Designing a minibinder against a Faecalibacillus intestinalis cell wall-binding protein

The site on this cell wall-binding protein from Faecalibacillus intestinalis posed a mixed chemical problem. Its strands presented tryptophan and tyrosine rings for a binder to cover, while a neighboring stretch of glycine, serine and asparagine offered mostly backbone and small polar groups. A 64-residue minibinder had to fit both surfaces at once. All structures described here, and all gains, losses and ties, were computed rather than measured.

Target sequence: MVKKTTGWLTLNGKKYYFDKEGKMVTGTVNINGKDYTFNESGELTTGTTEKSGWVQSGKKWYYYDNNQKVTGYYTVENTKYYFDANGVMQTGWFKIDGEDYYAVSSGAIIAQWVGSGNNWYYVDANGKMVTGDYKINKVVYRFDANGVCLG

Starting binder sequence: SRYRPAVRLLRRLLREDAERPGRRRIARKYRPILEEGDEPSDPAAFLRLQKAVAKELGLDFVDD

The binder met the target through helix 1, helix 3 and its C-terminal loop. Each round made one substitution in the current lead, which at first was the starting design.

Round 1 changed binder leucine 59 to phenylalanine, in the loop where the leucine rested against target Trp113 and Trp120. The prediction was that this probably made no difference to binding, and leucine stayed. Phenylalanine touched the same tryptophans, suggesting that either hydrophobic side chain could cover them.

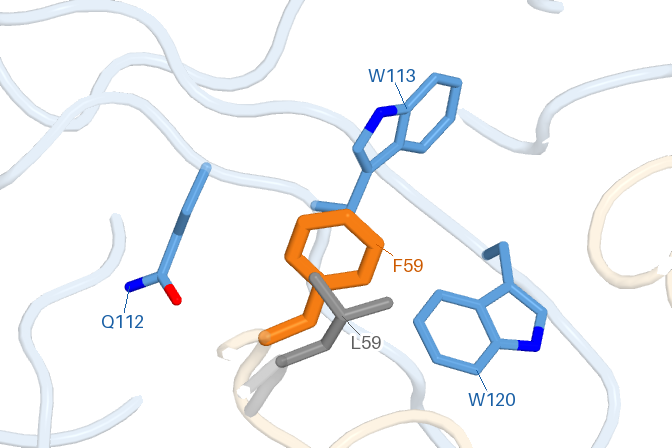
Leucine 59 to phenylalanine, with the old side chain in gray, the new one in orange, and target Gln112, Trp113 and Trp120 in blue. Throughout, dashed lines are the polar contacts of just the one model drawn; some don't hold up in repeat predictions, and the text doesn't count them.

Round 2 changed glutamine 50 to tryptophan in helix 3. The glutamine hydrogen-bonded to target Asn118, Trp120 and the backbone of Gly117. Predicted binding was greatly weakened relative to the current lead. The variant could not be placed reliably on the target, plausibly because a bulky ring could not reproduce the bonds of an amide that both donates and accepts.

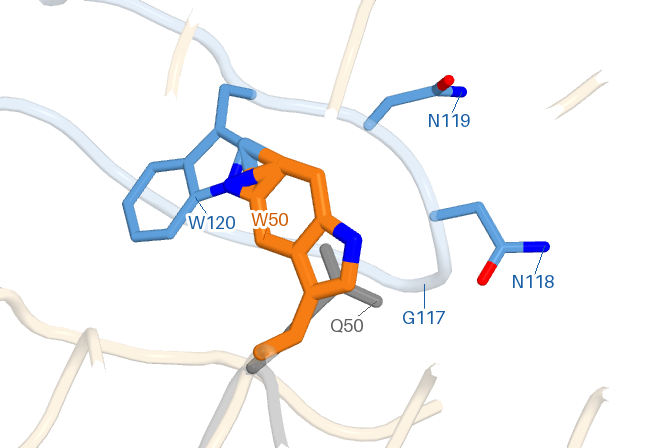
Glutamine 50 to tryptophan, beside target Gly117, Asn118, Asn119 and Trp120.

Round 3 changed phenylalanine 61 to leucine, removing a loop ring that lay against target Gly115, Gly117 and Trp120. What followed for modelled binding was impairment. Leucine kept Gly115 and Trp120 but no longer reached Gly117. Binder Leu47 also left Gly117, and binder Gln50 lost its bond to Asn118 while gaining packing against Trp120. Poorer coverage of that target loop was the likely cost.

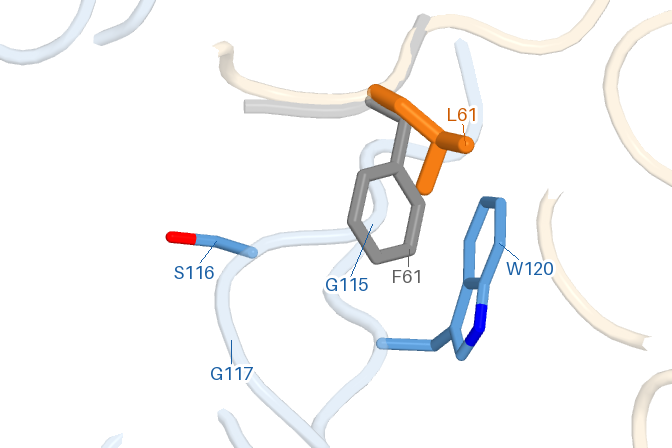
Phenylalanine 61 to leucine, beside target Gly115, Ser116, Gly117 and Trp120.

Round 4 changed arginine 8 to isoleucine in helix 1, where the arginine hydrogen-bonded to the backbone of target Leu150. The binder's predicted grip was thereby loosened. No dependable bound structure emerged, but isoleucine's side chain cannot donate a hydrogen bond, so the helix may have lost a tether.

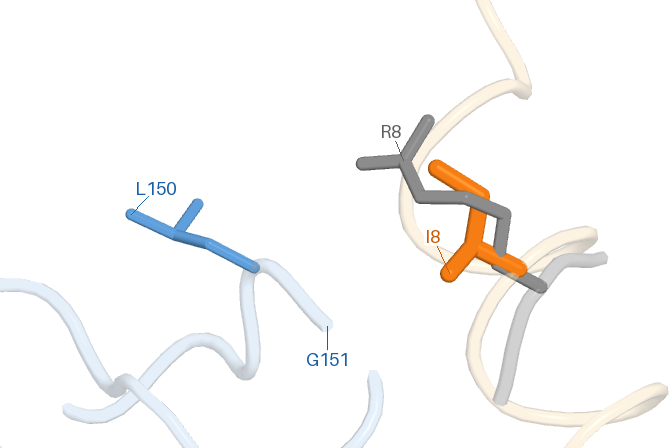
Arginine 8 to isoleucine, beside target Leu150 and Gly151.

Round 5 changed glutamate 35 to aspartate, at a helix 2 position with no consistent target contact. The computed grip of the variant tightened, and it became the current lead. Aspartate, with the same charge on a shorter side chain, made no consistent contact either, so the interface did not explain the gain.

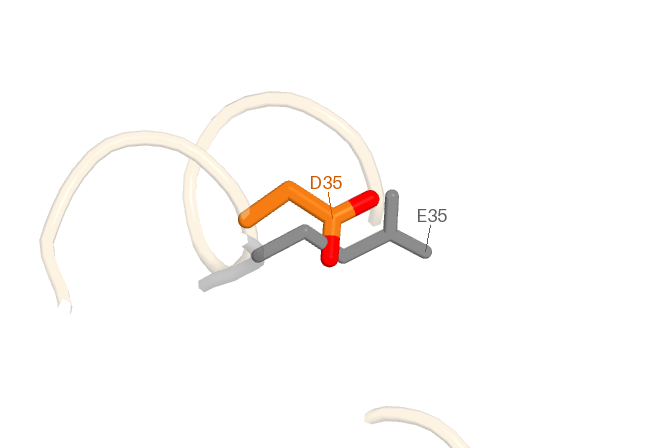
Glutamate 35 to aspartate, with no target residue near enough to be drawn.

Round 6 changed leucine 47 to phenylalanine in helix 3, where the leucine sat against target Gly117. The calculation suggested much poorer binding. Phenylalanine still touched Gly117, but binder Gln50 lost its bond to that glycine's backbone and binder Phe61 lost its packing there, although binder Val62 picked up contact with target Ser116. The larger ring may have displaced its neighbors.

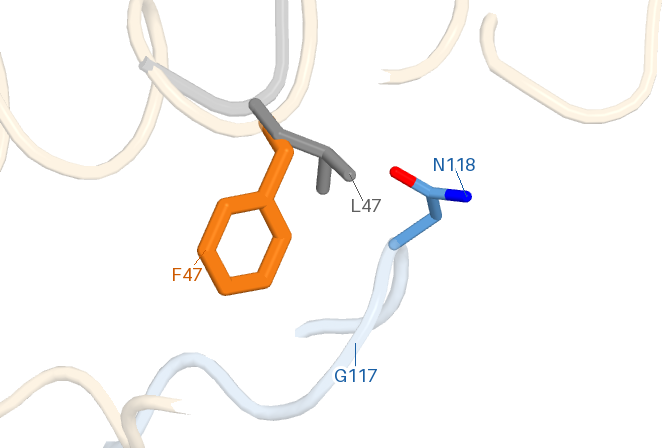
Leucine 47 to phenylalanine, beside target Gly117 and Asn118.

Round 7 changed glutamine 50 to methionine, again replacing the amide that bonded to target Gly117, Asn118 and Trp120. By prediction, this probably impaired binding severely, and the variant's position on the target was uncertain. Methionine is flexible and close to glutamine in size, so together with the tryptophan result it pointed to lost hydrogen bonding more than to bulk alone.

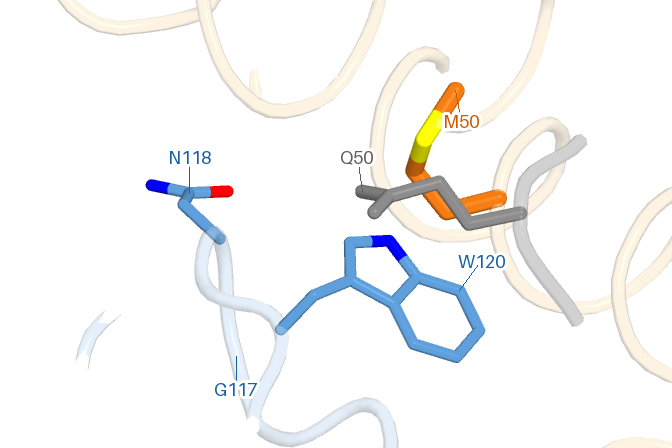
Glutamine 50 to methionine, beside target Gly117, Asn118 and Trp120.

Round 8 changed glutamate 16 to leucine in helix 1, where the glutamate only grazed target Tyr141. Predicted binding improved, and Leu16 joined Asp35 in the current lead. Leucine's own contact with Tyr141 remained marginal, but binder Arg12 gained a hydrogen bond to the backbone of target Gly151. Removing a negative charge one helical turn away may have freed the arginine to reach it.

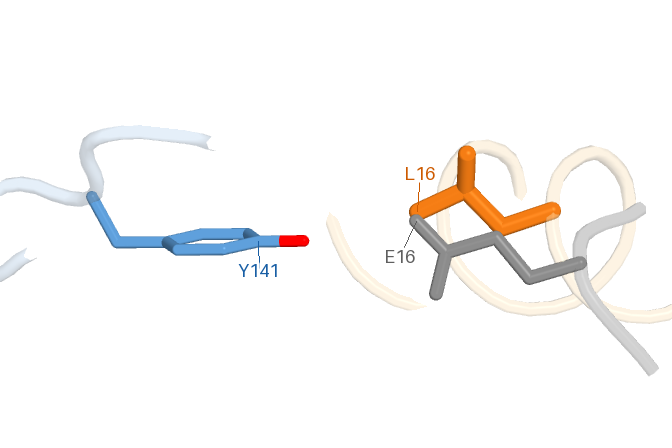
Glutamate 16 to leucine, beside target Tyr141.

Round 9 changed phenylalanine 61 to tyrosine. In the current lead, the ring lay across target Gly115, Ser116, Gly117 and Trp120. The expected consequence was enhanced binding, and the substitution was carried forward. Tyrosine gave up Ser116, kept the other contacts and added a hydrogen bond to the Gly117 backbone. Its hydroxyl probably helped by engaging the only polar groups a glycine can offer.

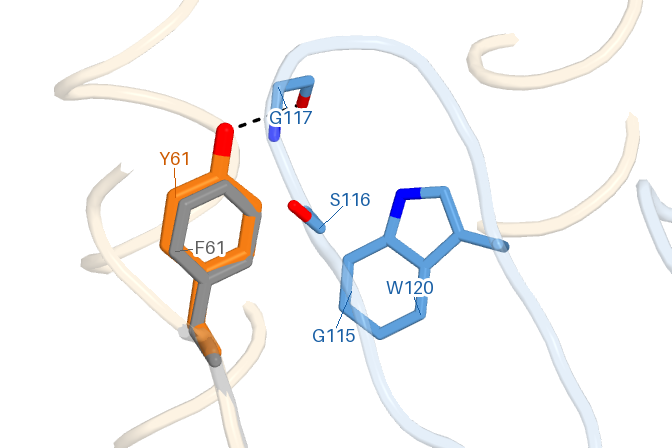
Phenylalanine 61 to tyrosine, beside target Gly115, Ser116, Gly117 and Trp120.

Round 10 changed alanine 54 to methionine in helix 3, where the alanine's methyl group met target Trp120. The modelled grip was thereby loosened sharply. No trustworthy arrangement of the complex was found, and a likely reason was a lack of room for a long side chain against the tryptophan.

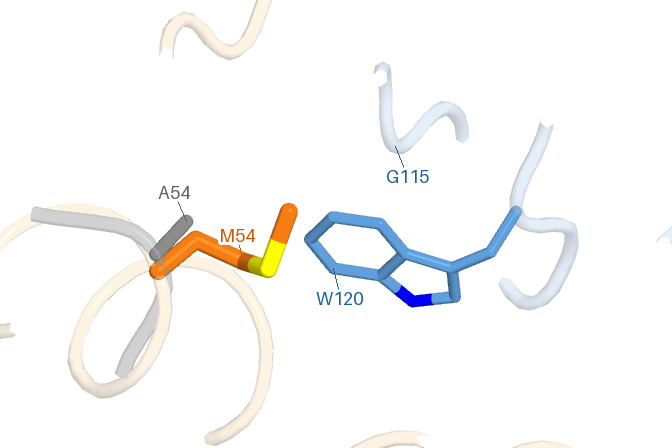
Alanine 54 to methionine, overlaid on the earlier design's pose, beside target Gly115 and Trp120.

Round 11 changed alanine 54 to aspartate, at the same contact with target Trp120. This variant's predicted grip loosened greatly, and its placement was also unresolved. Burying a charge against the ring would be costly, though the simplest reading of both substitutions was that the space suited only a small residue.

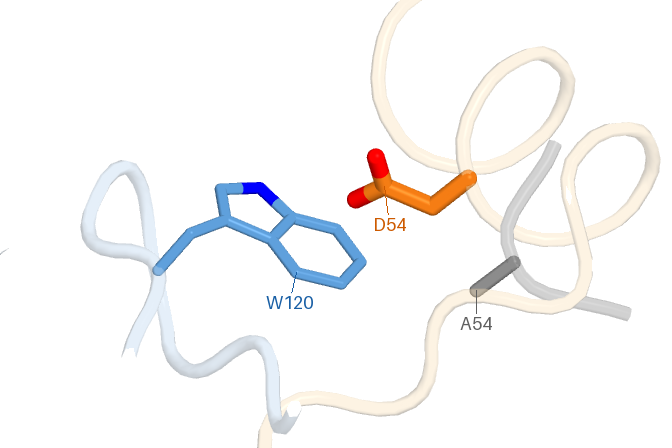
Alanine 54 to aspartate, overlaid on the earlier design's pose, beside target Trp120.

Round 12 changed alanine 6 to lysine in helix 1, where the alanine lightly brushed target Asn118 and Trp120. Modelling suggested far poorer binding and yielded no reliable complex. The alanine's faint contact may have concealed a narrow gap, unable to hold a long, charged side chain.

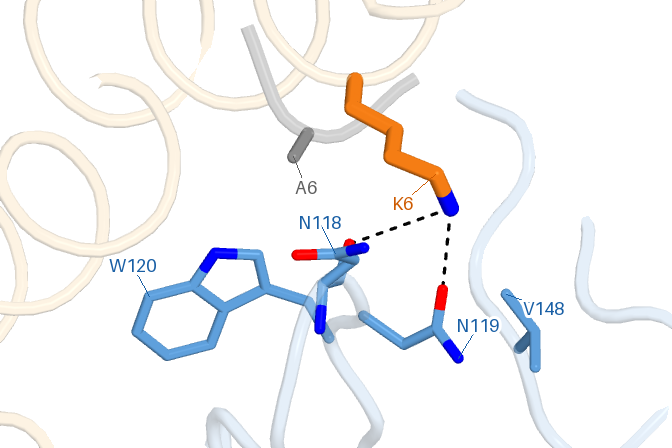
Alanine 6 to lysine, beside target Asn118, Asn119, Trp120 and Val148.

Round 13 changed tyrosine 61 to glutamine. The tyrosine covered target Gly115, Gly117 and Trp120 and bonded to the Gly117 backbone. As computed, the substitution probably impaired binding by a wide margin. Glutamine retained Gly115 and Trp120 but, like leucine earlier, missed Gly117, supporting the idea that this position needed to reach that glycine.

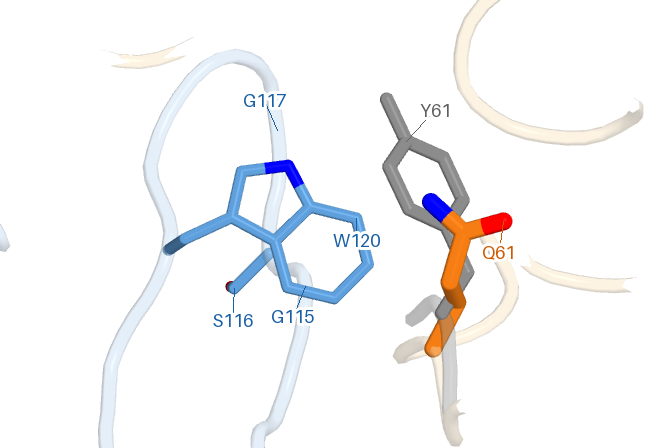
Tyrosine 61 to glutamine, beside target Gly115, Ser116, Gly117 and Trp120.

Round 14 changed alanine 6 to glutamine, at the glancing contact with target Asn118 and Trp120. Predicted binding was much weaker than that of the current lead. Glutamine formed a hydrogen bond to the Asn118 backbone, but binder Pro5 left target Leu150, binder Phe46 left Asn118, and binder Gln50 lost its bond to target Gly117. As with lysine, the extra length may have wedged the surfaces apart.

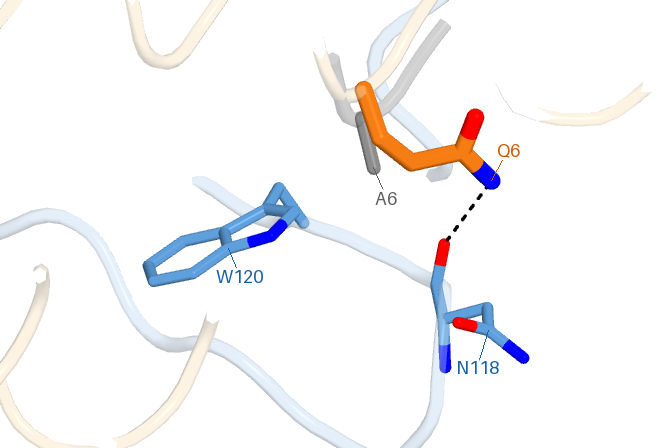
Alanine 6 to glutamine, beside target Asn118 and Trp120.

Round 15 changed phenylalanine 46 to tyrosine in helix 3, where the ring leaned on target Asn118. What followed was a large impairment in computed binding. Tyrosine scarcely met Asn118, and the bond from binder Gln50 to the target's Gly117 backbone disappeared. The added hydroxyl found no target partner here and may have pushed the ring out of position.

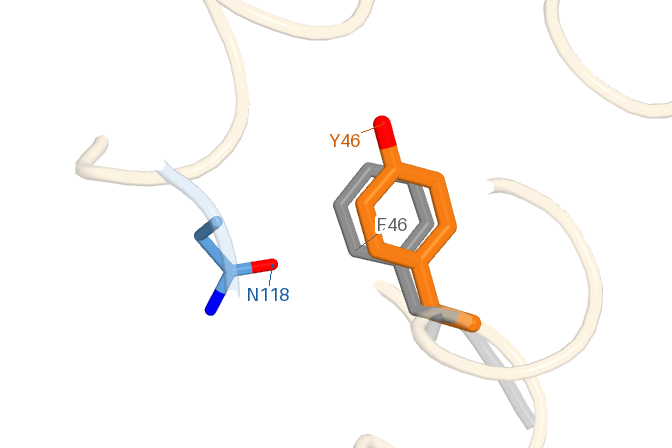
Phenylalanine 46 to tyrosine, beside target Asn118.

Round 16 changed aspartate 64 to leucine at the binder's C-terminus, which only skimmed target Ser116. The expected grip was kept about as it was, and aspartate stayed. Leucine settled against target Gly117, but a contact made by a presumably mobile chain end may have been worth little.

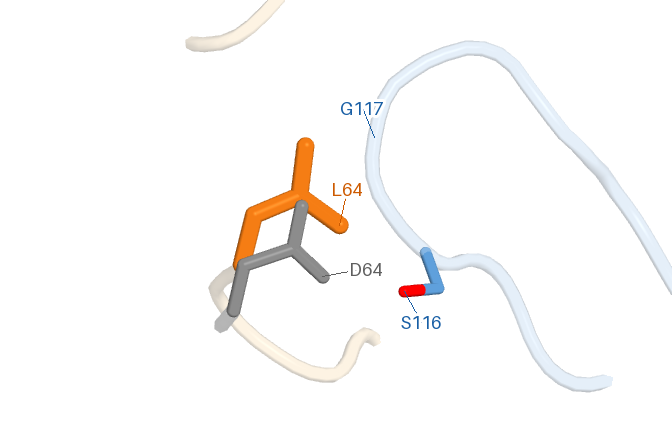
Aspartate 64 to leucine, beside target Ser116 and Gly117.

Round 17 changed tyrosine 61 to arginine, replacing the side chain that covered target Gly115, Gly117 and Trp120 and bonded to Gly117. The predicted grip neither tightened nor loosened appreciably, so tyrosine was retained. Arginine lay against Gly115 and Trp120 and also hydrogen-bonded to the Gly117 backbone, although the packing on that glycine and binder Gln50's bond to it were lost. A long hydrogen-bond donor could apparently stand in for tyrosine. The tie also cautioned against blaming earlier losses on that Gln50 bond alone.

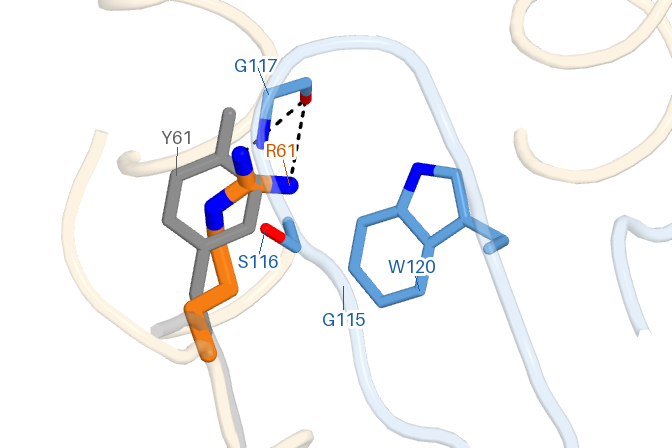
Tyrosine 61 to arginine, beside target Gly115, Ser116, Gly117 and Trp120.

The best design overall was the one from round 9, combining glutamate 35 to aspartate, glutamate 16 to leucine and phenylalanine 61 to tyrosine. It was predicted to bind far better than the starting design, with a confidently modelled interface.

Final binder sequence: SRYRPAVRLLRRLLRLDAERPGRRRIARKYRPILDEGDEPSDPAAFLRLQKAVAKELGLDYVDD

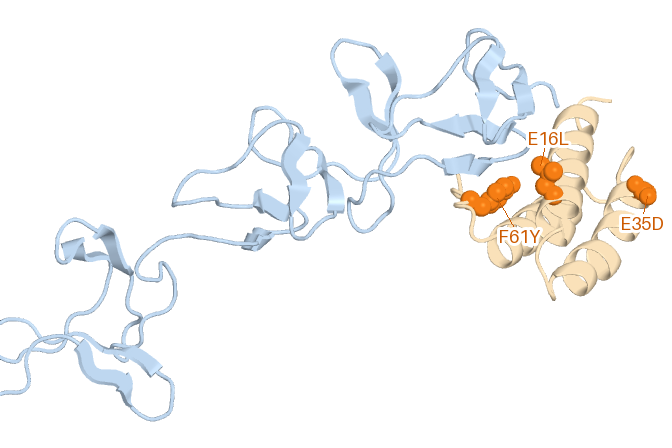
The final complex, with the target in pale blue, the binder in pale orange and the side chains that differ from the start as orange spheres.

The predictions favored a binder that covered the target's aromatic residues with hydrophobic side chains. Binder Leu9, Leu10, Leu13 and Leu59 between them covered target Trp113 and Trp120, while binder Asp60 and Val62 paired backbone to backbone with target Gly115. Of these, only position 59 was varied, and it accepted phenylalanine. Around the target's Gly117 and Asn118 loop, the predictions favored glutamine's amide at binder position 50, phenylalanine at 46, leucine at 47, and a donor at 61 long enough to reach the Gly117 backbone, either tyrosine or arginine. They also preferred arginine at 8, bonding to the backbone of target Leu150. Binder Leu16 and Asp35 were favored for less certain reasons, since neither made a firm contact and the Arg12 bond seen in round 8 was absent from the final model.

The changes to avoid, by these predictions, were larger or charged residues in place of binder Ala6 and Ala54, added bulk at 46 or 47, hydrophobic replacements at 8 or 50, and side chains at 61 that fell short of target Gly117.